Binding a mixed charged and nonpolar surface on a Holdemania phosphoglycerate mutase family protein

Charged and polar side chains give up water when a partner covers them, a cost that well-placed hydrogen bonds and salt bridges can repay. This site, on a phosphoglycerate mutase family protein from Holdemania, mixes such groups with small nonpolar patches, and a 94-residue helical minibinder must accommodate both. Every structure and binding outcome here is computed rather than measured.

Target sequence: MKIFFVRHGHPDYTEPKALGYPGFGNDLAPLDALGRSQAEQTARDPRLKQGQLIVASPFTRALQTAAVLSRRLDLELRVEVGLHEWLPDLTYLYTDVETVERARAEFDAMNGVAGPERKQRWETWEQMRTRAERALARYAGYDCLIVVCHGLLMQAFGAEKTISNGGIFEAEWSPACRD

Starting binder: GEEEEEELEELIAALEQALDDEDVEAAVEAFKALNKFLAKHGGFRFYFDVEDLQQLLEEFVKAKKSGDEERIEATRQAIRKLLRYILRKFRRSN

The predicted pose of the binder on its target:
């Protein structure tokens, strides 16, 4: 099947911080004015006319971007938990940006592959791709999907690191035959 | 220290002024100086912030080139918020 991966629009991380939640709140962050504008521009991209369904990450920044696309393209929107961004800690028990930054530094140093020197609980490339492919396999009956998600998740499918907010990465994908 | 903090404040002010003037060349140079400072004094702690700032500056250049006044302002506001966050984060570490 063809997949148009869309990176979410620019988020405003200041609102969740102002609420003072004890957990890491950035996944609640809505789009800012730029991010809303990016989503509208992406919705006008003629490549997306091929899309039959929108499937989105549950994180607010991606889901809000997908809602703009759904409205503009008149396409059904589905949400798949397995399309969330890379996790700096697989327990999801982290509270601050410093923890995320430290995890990313180790992830990059180890090329996202688990090994005996790993000190933190970050998600590997393999783990990220596996959950995302499992989510996408539910839609194998479609010819073309629009998938609204995140920078590192898209890279697990071959996207360039330079894809900007609202950017589109076109890929061919088929569910693997596994036991 | 206070000397590094004052240098960061000056670098941020230079970028903000270039954005207000809509001077793309000055903004690019101010960004380069800021990035070099953060790489030298901040290590991995500013990796995401610098990546975001670079993409926002690219958006500003595109918006300026297209004459999209609404996007120019939205991008300027996003950059200002990020710069204030960078300064607060740097102050907490020093």
């Amino acid at each position: 099947m063809k997949i148009f991966f869309v990176r979410h629009g620019h988020p405003d991380y200041t609102e969740p911080k102002a609420l003072g939640y004890p957990g890491f709140g950035n996944d609640l962050a809505p789009l800012d004015a730029l991010g809303r504008s990016q989503a509208e521009q992406t919705a006008r991209d003629p490549r997306l006319k091929q899309g039959q369904l929108i499937v989105a990450s549950p994180f607010t920044r991606a889901l809000q971007t997908a809602a703009v696309l759904s409205r503009r393209l008149d396409l059904e929107l589905r949400v798949e938990v397995g399309l969330h961004e890379w996790l700096p800690d697989l327990t999801y028990l982290y509270t601050d940006v410093e923890t995320v930054e430290r995890a990313r530094a180790e992830f990059d140093a180890m090329n996202g592959v688990a090994g005996p020197e790993r000190k933190q609980r970050w998600e590997t490339w393999e783990q990220m791709r596996t959950r995302a492919e499992r989510a996408l396999a539910r839609y194998a009956g479609y010819d073309c999907l629009i998938v609204v998600c995140h920078g590192l998740l898209m890279q697990a499918f071959g996207a360039e690191k330079t894809i900007s907010n609202g950017g589109i990465f076109e890929a061919e994908w088929s569910p693997a035959c596994r036991d | 220290g206070e000397e590094e903090e004052e240098e960061l404040e000056e670098l941020i002010a230079a970028l903000e002024q270039a954005l207000d003037d809509e001077d793309v060349e000055a903004a690019v140079e101010a960004f380069k100086a800021l990035n070099k400072f953060l790489a030298k004094h901040g290590g991995f702690r500013f990796y995401f912030d610098v990546e975001d700032l670079q993409q926002l500056l690219e958006e500003f250049v595109k918006a300026k080139k297209s004459g999209d006044e609404e996007r120019i302002e939205a991008t300027r506001q996003a950059i200002r918020k990020l710069l204030r966050y960078i300064l607060r984060k740097f102050r907490r570490s020093n």

All mutations are in the binder. Each round modifies the running best, initially the starting design, and is compared with it.

Round 1 changes D to N at position 52, A to L at 74 and T to V at 75. D52 hydrogen-bonds to target H10, A74 rests against target A33 and L34, and T75 also meets L34. The combination is predicted to be neutral and is not kept. N52 has no steady contact, while L74 and V75 retain their predecessors' partners, suggesting that this nonpolar patch accepts aliphatic side chains.

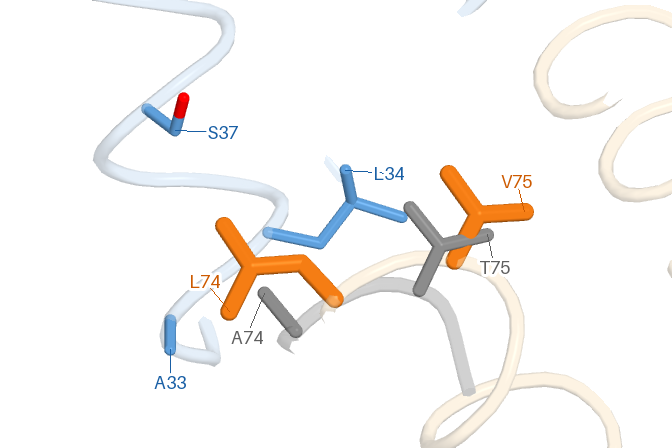
A to L at position 74 and T to V at 75 near target A33, L34 and S37, with old side chains gray, new ones orange and target residues blue. Each close-up shows one of several predicted models, with close polar atoms joined by dashes; the discussion ignores those that don't recur across predictions.

Round 2 changes only T to F at position 75, beside target L34. The variant ranks far lower, with no reliable binding arrangement. A space that accommodates threonine or valine is probably too tight for a phenyl ring.

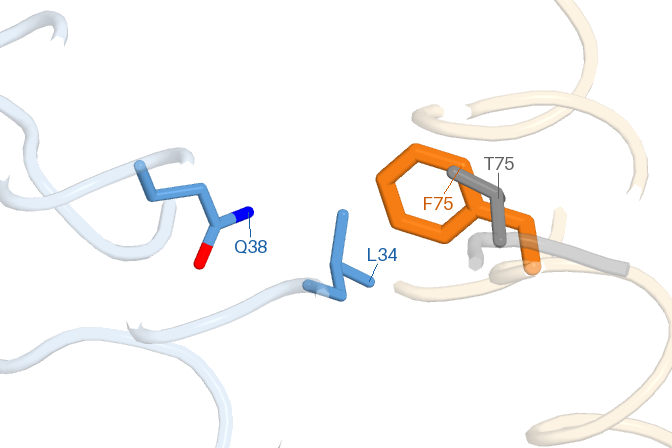
T to F at position 75, with target L34 and Q38.

Round 3 combines F to Q at position 48, A to F at 74 and A to Y at 78. F48 lies against target V100, E101 and R104, A74 against A33 and L34, and A78 grazes H10 and D32. The result is a much poorer predicted binder that cannot be placed confidently. Lost packing at 48 or crowding by either new ring could be responsible.

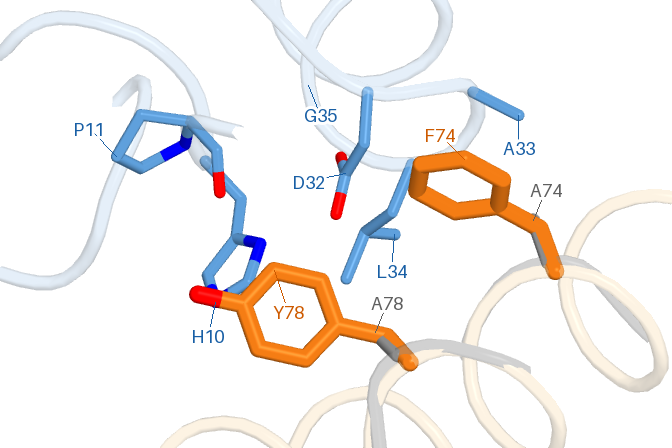
A to Y at position 78 and A to F at 74, overlaid on the earlier pose near target H10, D32, A33 and L34.

Round 4 makes R to K at position 71. The arginine lies along target L34 and S37 and hydrogen-bonds to Q41 and S37, including the serine's backbone. This mutation is predicted to be strongly deleterious, leaving the complex uncertain. Lysine preserves the charge, so arginine's reach and flat, hydrogen-donating guanidinium group are probably what matter.

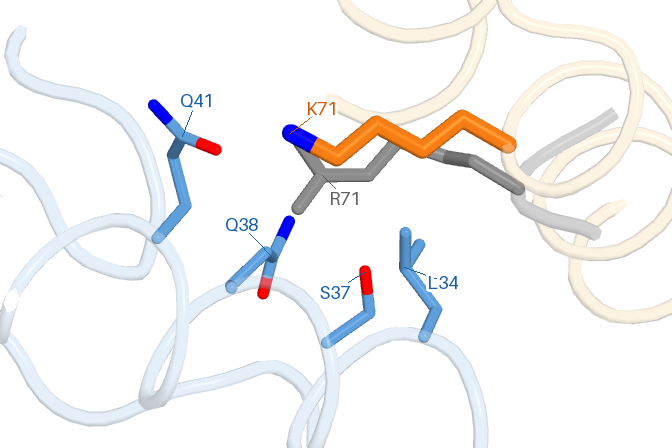
R to K at position 71, with target L34, S37, Q38 and Q41.

Round 5 makes K to R at position 81, where lysine forms a salt bridge with target D12. The design ranks higher and becomes the running best. R81 lies against D12, keeps that bridge and adds one to target D32. Its broader charged group likely spans the neighboring carboxylates more readily.

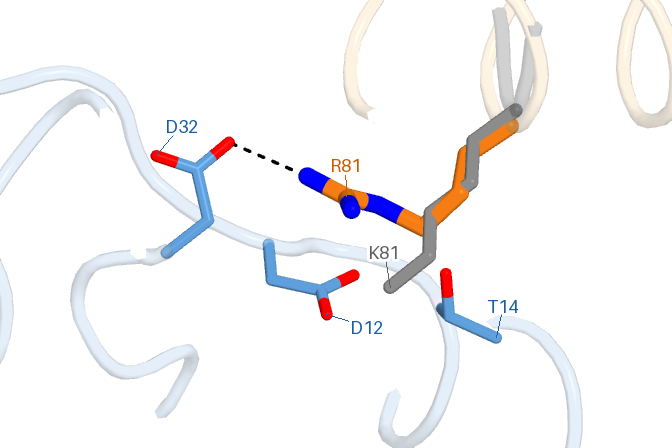
K to R at position 81, with target D12, T14 and D32.

Round 6 changes Y to E at position 47, T to F at 75 and A to T at 78. Y47 leans on target R104 and hydrogen-bonds to it and D108, T75 meets L34, and A78 skims H10 and D32. The variant ranks far lower and has no dependable placement. F75 was already disruptive alone, so little can be learned about the other mutations.

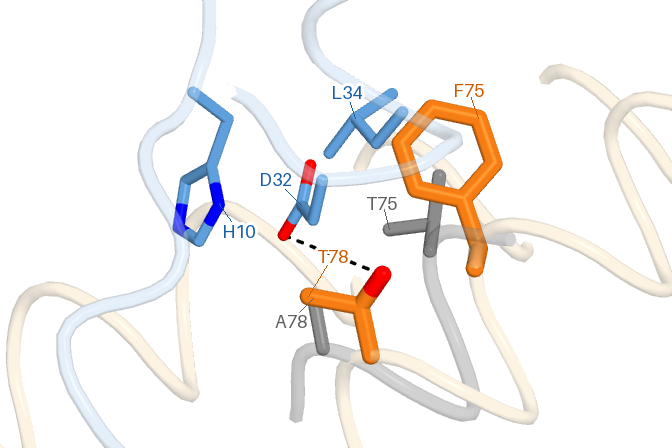
A to T at position 78 and T to F at 75, with target H10, D32 and L34.

Round 7 brings Q to D at position 55, T to S at 75 and Q to E at 77. Q55 hydrogen-bonds to target R7, T75 touches L34, and Q77 has no steady partner. The set is predicted to be deleterious. D55 forms a salt bridge with R7, but S75 hardly reaches L34, E77 remains unpaired, and binder R71 shifts its packing from L34 to Q38. Thinner coverage of L34 may outweigh the new charge pair.

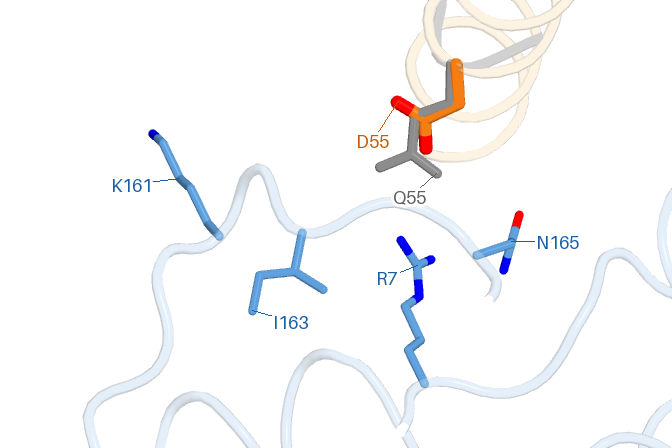
Q to D at position 55, with target R7, K161, I163 and N165.

Round 8 makes E to A at position 5, L to V at 38 and K to R at 89. Only K89 steadily contacts the target, through a salt bridge with E101. This is a better predicted binder, and all three mutations carry forward. R89 keeps the bridge and adds packing against target V97, while the backbone of binder F46 gains a hydrogen bond to E101. Arginine is a plausible contributor, although A5 and V38, still without contacts, could act through the fold.

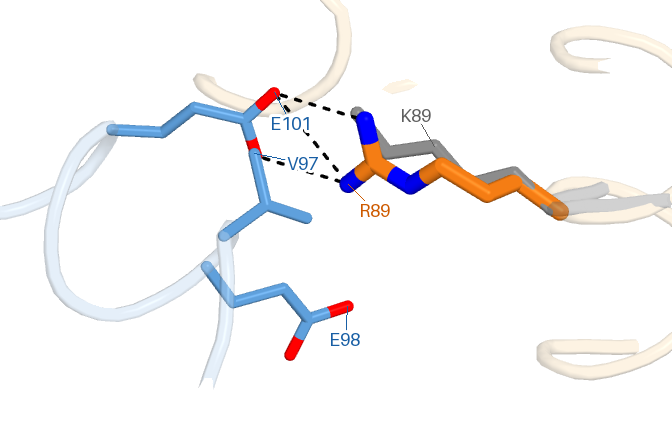
K to R at position 89, with target V97, E98 and E101.

Round 9 changes Q to E at position 55, K to Q at 62 and R to F at 71. Q55 bonds to target R7, K62 has no lasting contact, and R71 engages L34, S37 and Q41. The variant ranks lower. E55 pairs with R7 and Q62 stays free. F71 covers target L34, S37, Q38 and Q41 without hydrogen bonding, and binder T75 loses L34. Packing probably cannot replace arginine's polar bonds, though the mutations are not separated.

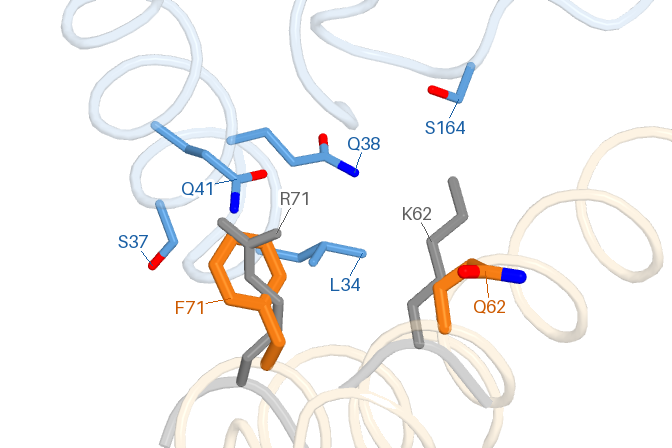
R to F at position 71 and K to Q at 62, with target L34, S37, Q41 and S164.

Round 10 makes Q to W at position 55, the partner of target R7. The mutation is predicted to be deleterious. Tryptophan settles against target S164 and loses the bond to R7, suggesting that a bulky ring is a poor exchange for a hydrogen-bond acceptor here.

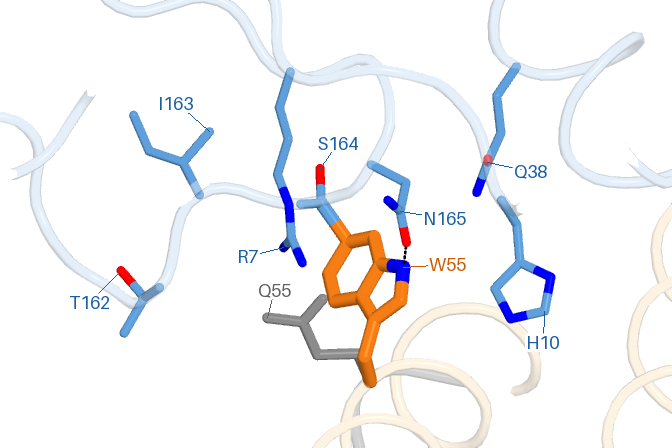
Q to W at position 55, with target R7, H10 and S164.

Round 11 makes Y to F at position 85, whose ring rests on target K17. The ranking is about the same, and tyrosine stays. F85 contacts target Y13 and T14 as well as K17, so the hydroxyl seems dispensable and the wider contact brings no evident gain.

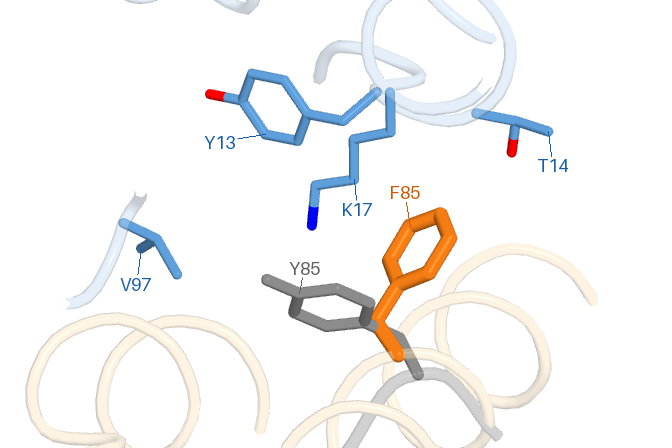
Y to F at position 85, with target Y13, T14 and K17.

Round 12 makes L to V at position 57, which has no steady target contact. The change is predicted to be neutral and is dropped. Valine also lacks a partner. Elsewhere, binder F44 gains target A105 and binder R71 gains Q38, while binder R45 loses E98, apparently with little net effect.

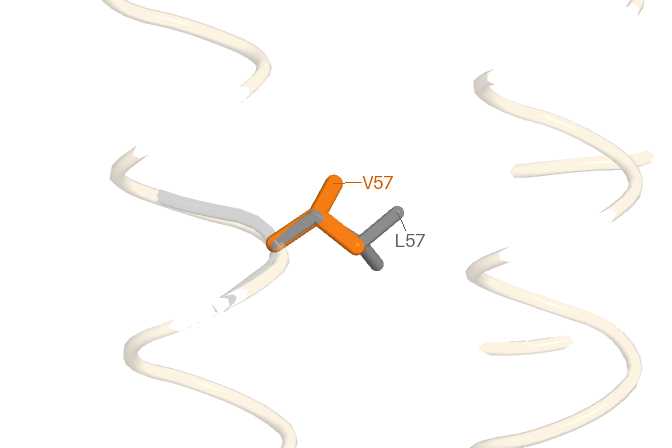
L to V at position 57, with no target residue close enough to draw.

Round 13 combines E to W at position 51, R to K at 81 and Y to Q at 85. E51 brushes target R104, R81 bridges D12 and D32, and Y85 rests on K17. The design ranks far lower, with no trustworthy complex. Reversing round 5 probably costs something, but the starting design docks with K81, so added bulk at 51 or the missing ring at 85 likely contributes.

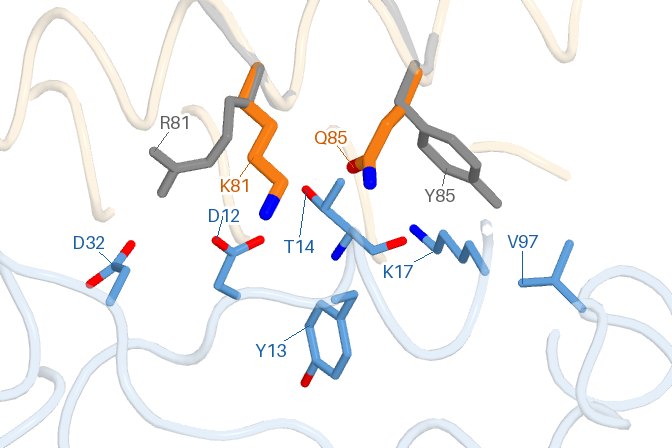
R to K at position 81 and Y to Q at 85, overlaid on the earlier pose near target D12, K17 and D32.

Round 14 changes R to L at position 45, D to N at 52 and R to I at 71. R45 lies against target E98, D52 bonds to H10, and R71 engages L34, S37 and Q41. A poorer predicted binder results. L45 and N52 keep their contacts and binder F44 gains target A105, but I71 merely touches S37. Losing arginine's hydrogen bonds is again the likeliest cause, although the contacts do not explain why lysine fared worse still.

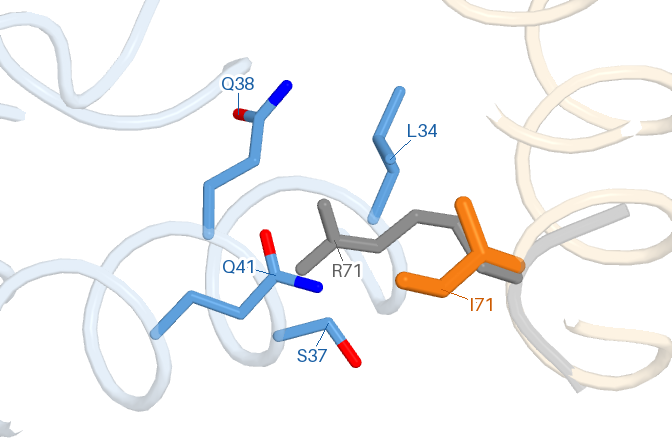
R to I at position 71, with target L34, S37, Q38 and Q41.

Round 15 makes Y to L at position 47, A to L at 74 and S to L at 93. Y47 leans on and hydrogen-bonds to target R104, A74 touches A33 and L34, and S93 has no steady partner. The combination is predicted to be beneficial and is kept. L47 trades the hydrogen bond for packing across target E101, R104 and A105, L74 retains its patch, and L93 remains unengaged. Binder F44 now touches target E98, binder R45 forms a salt bridge with it, and R81 packs against D32, while T75 loses L34. A closer fit around position 47 may explain the gain, but no mutation is isolated.

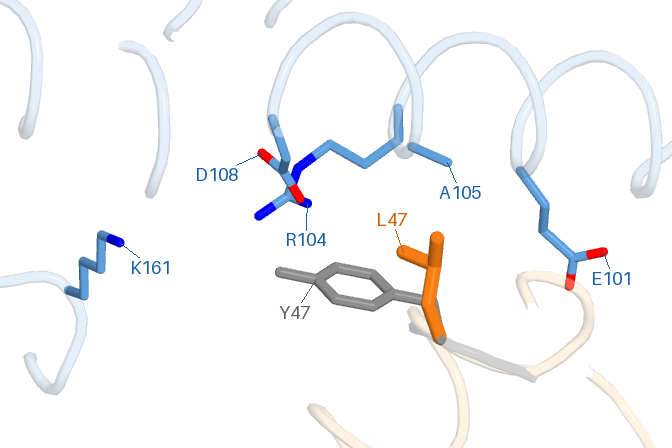
Y to L at position 47, with target E101, R104 and A105.

This design is the overall best. It ranks far higher than the start, has a confidently predicted interface, and carries A5, V38, L47, L74, R81, R89 and L93.

Final binder: GEEEAEELEELIAALEQALDDEDVEAAVEAFKALNKFVAKHGGFRFLFDVEDLQQLLEEFVKAKKSGDEERIELTRQAIRRLLRYILRRFRRLN

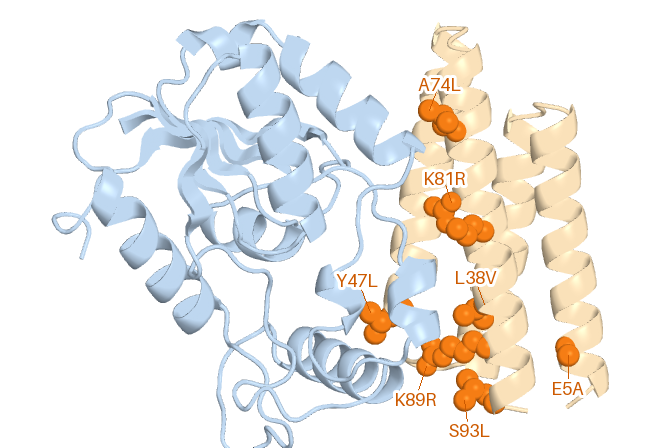
The final complex, with the target pale blue, the binder pale orange and side chains that differ from the start as orange spheres.

The predictions favor arginine at binder position 71 for target S37 and Q41, and at 81 for D12 and D32. With less certainty, they favor arginine at 89 for E101 and leucine at 47. Alongside L47, binder F44 and F48 cover the target helix from E98 to A105, with R45 and E51 supplying salt bridges to E98 and R104. Binder D52 and L56 meet target H10, glutamine at 55 suits R7, leucine fits at 74 over A33 and L34, and either aromatic tested at 85 serves against K17. The predictions argue against replacing R71, even with lysine, and against large rings at 55 or 75. Acids at 55 appear only in lower-ranking combinations, a reminder that a new salt bridge does not guarantee a better predicted binder.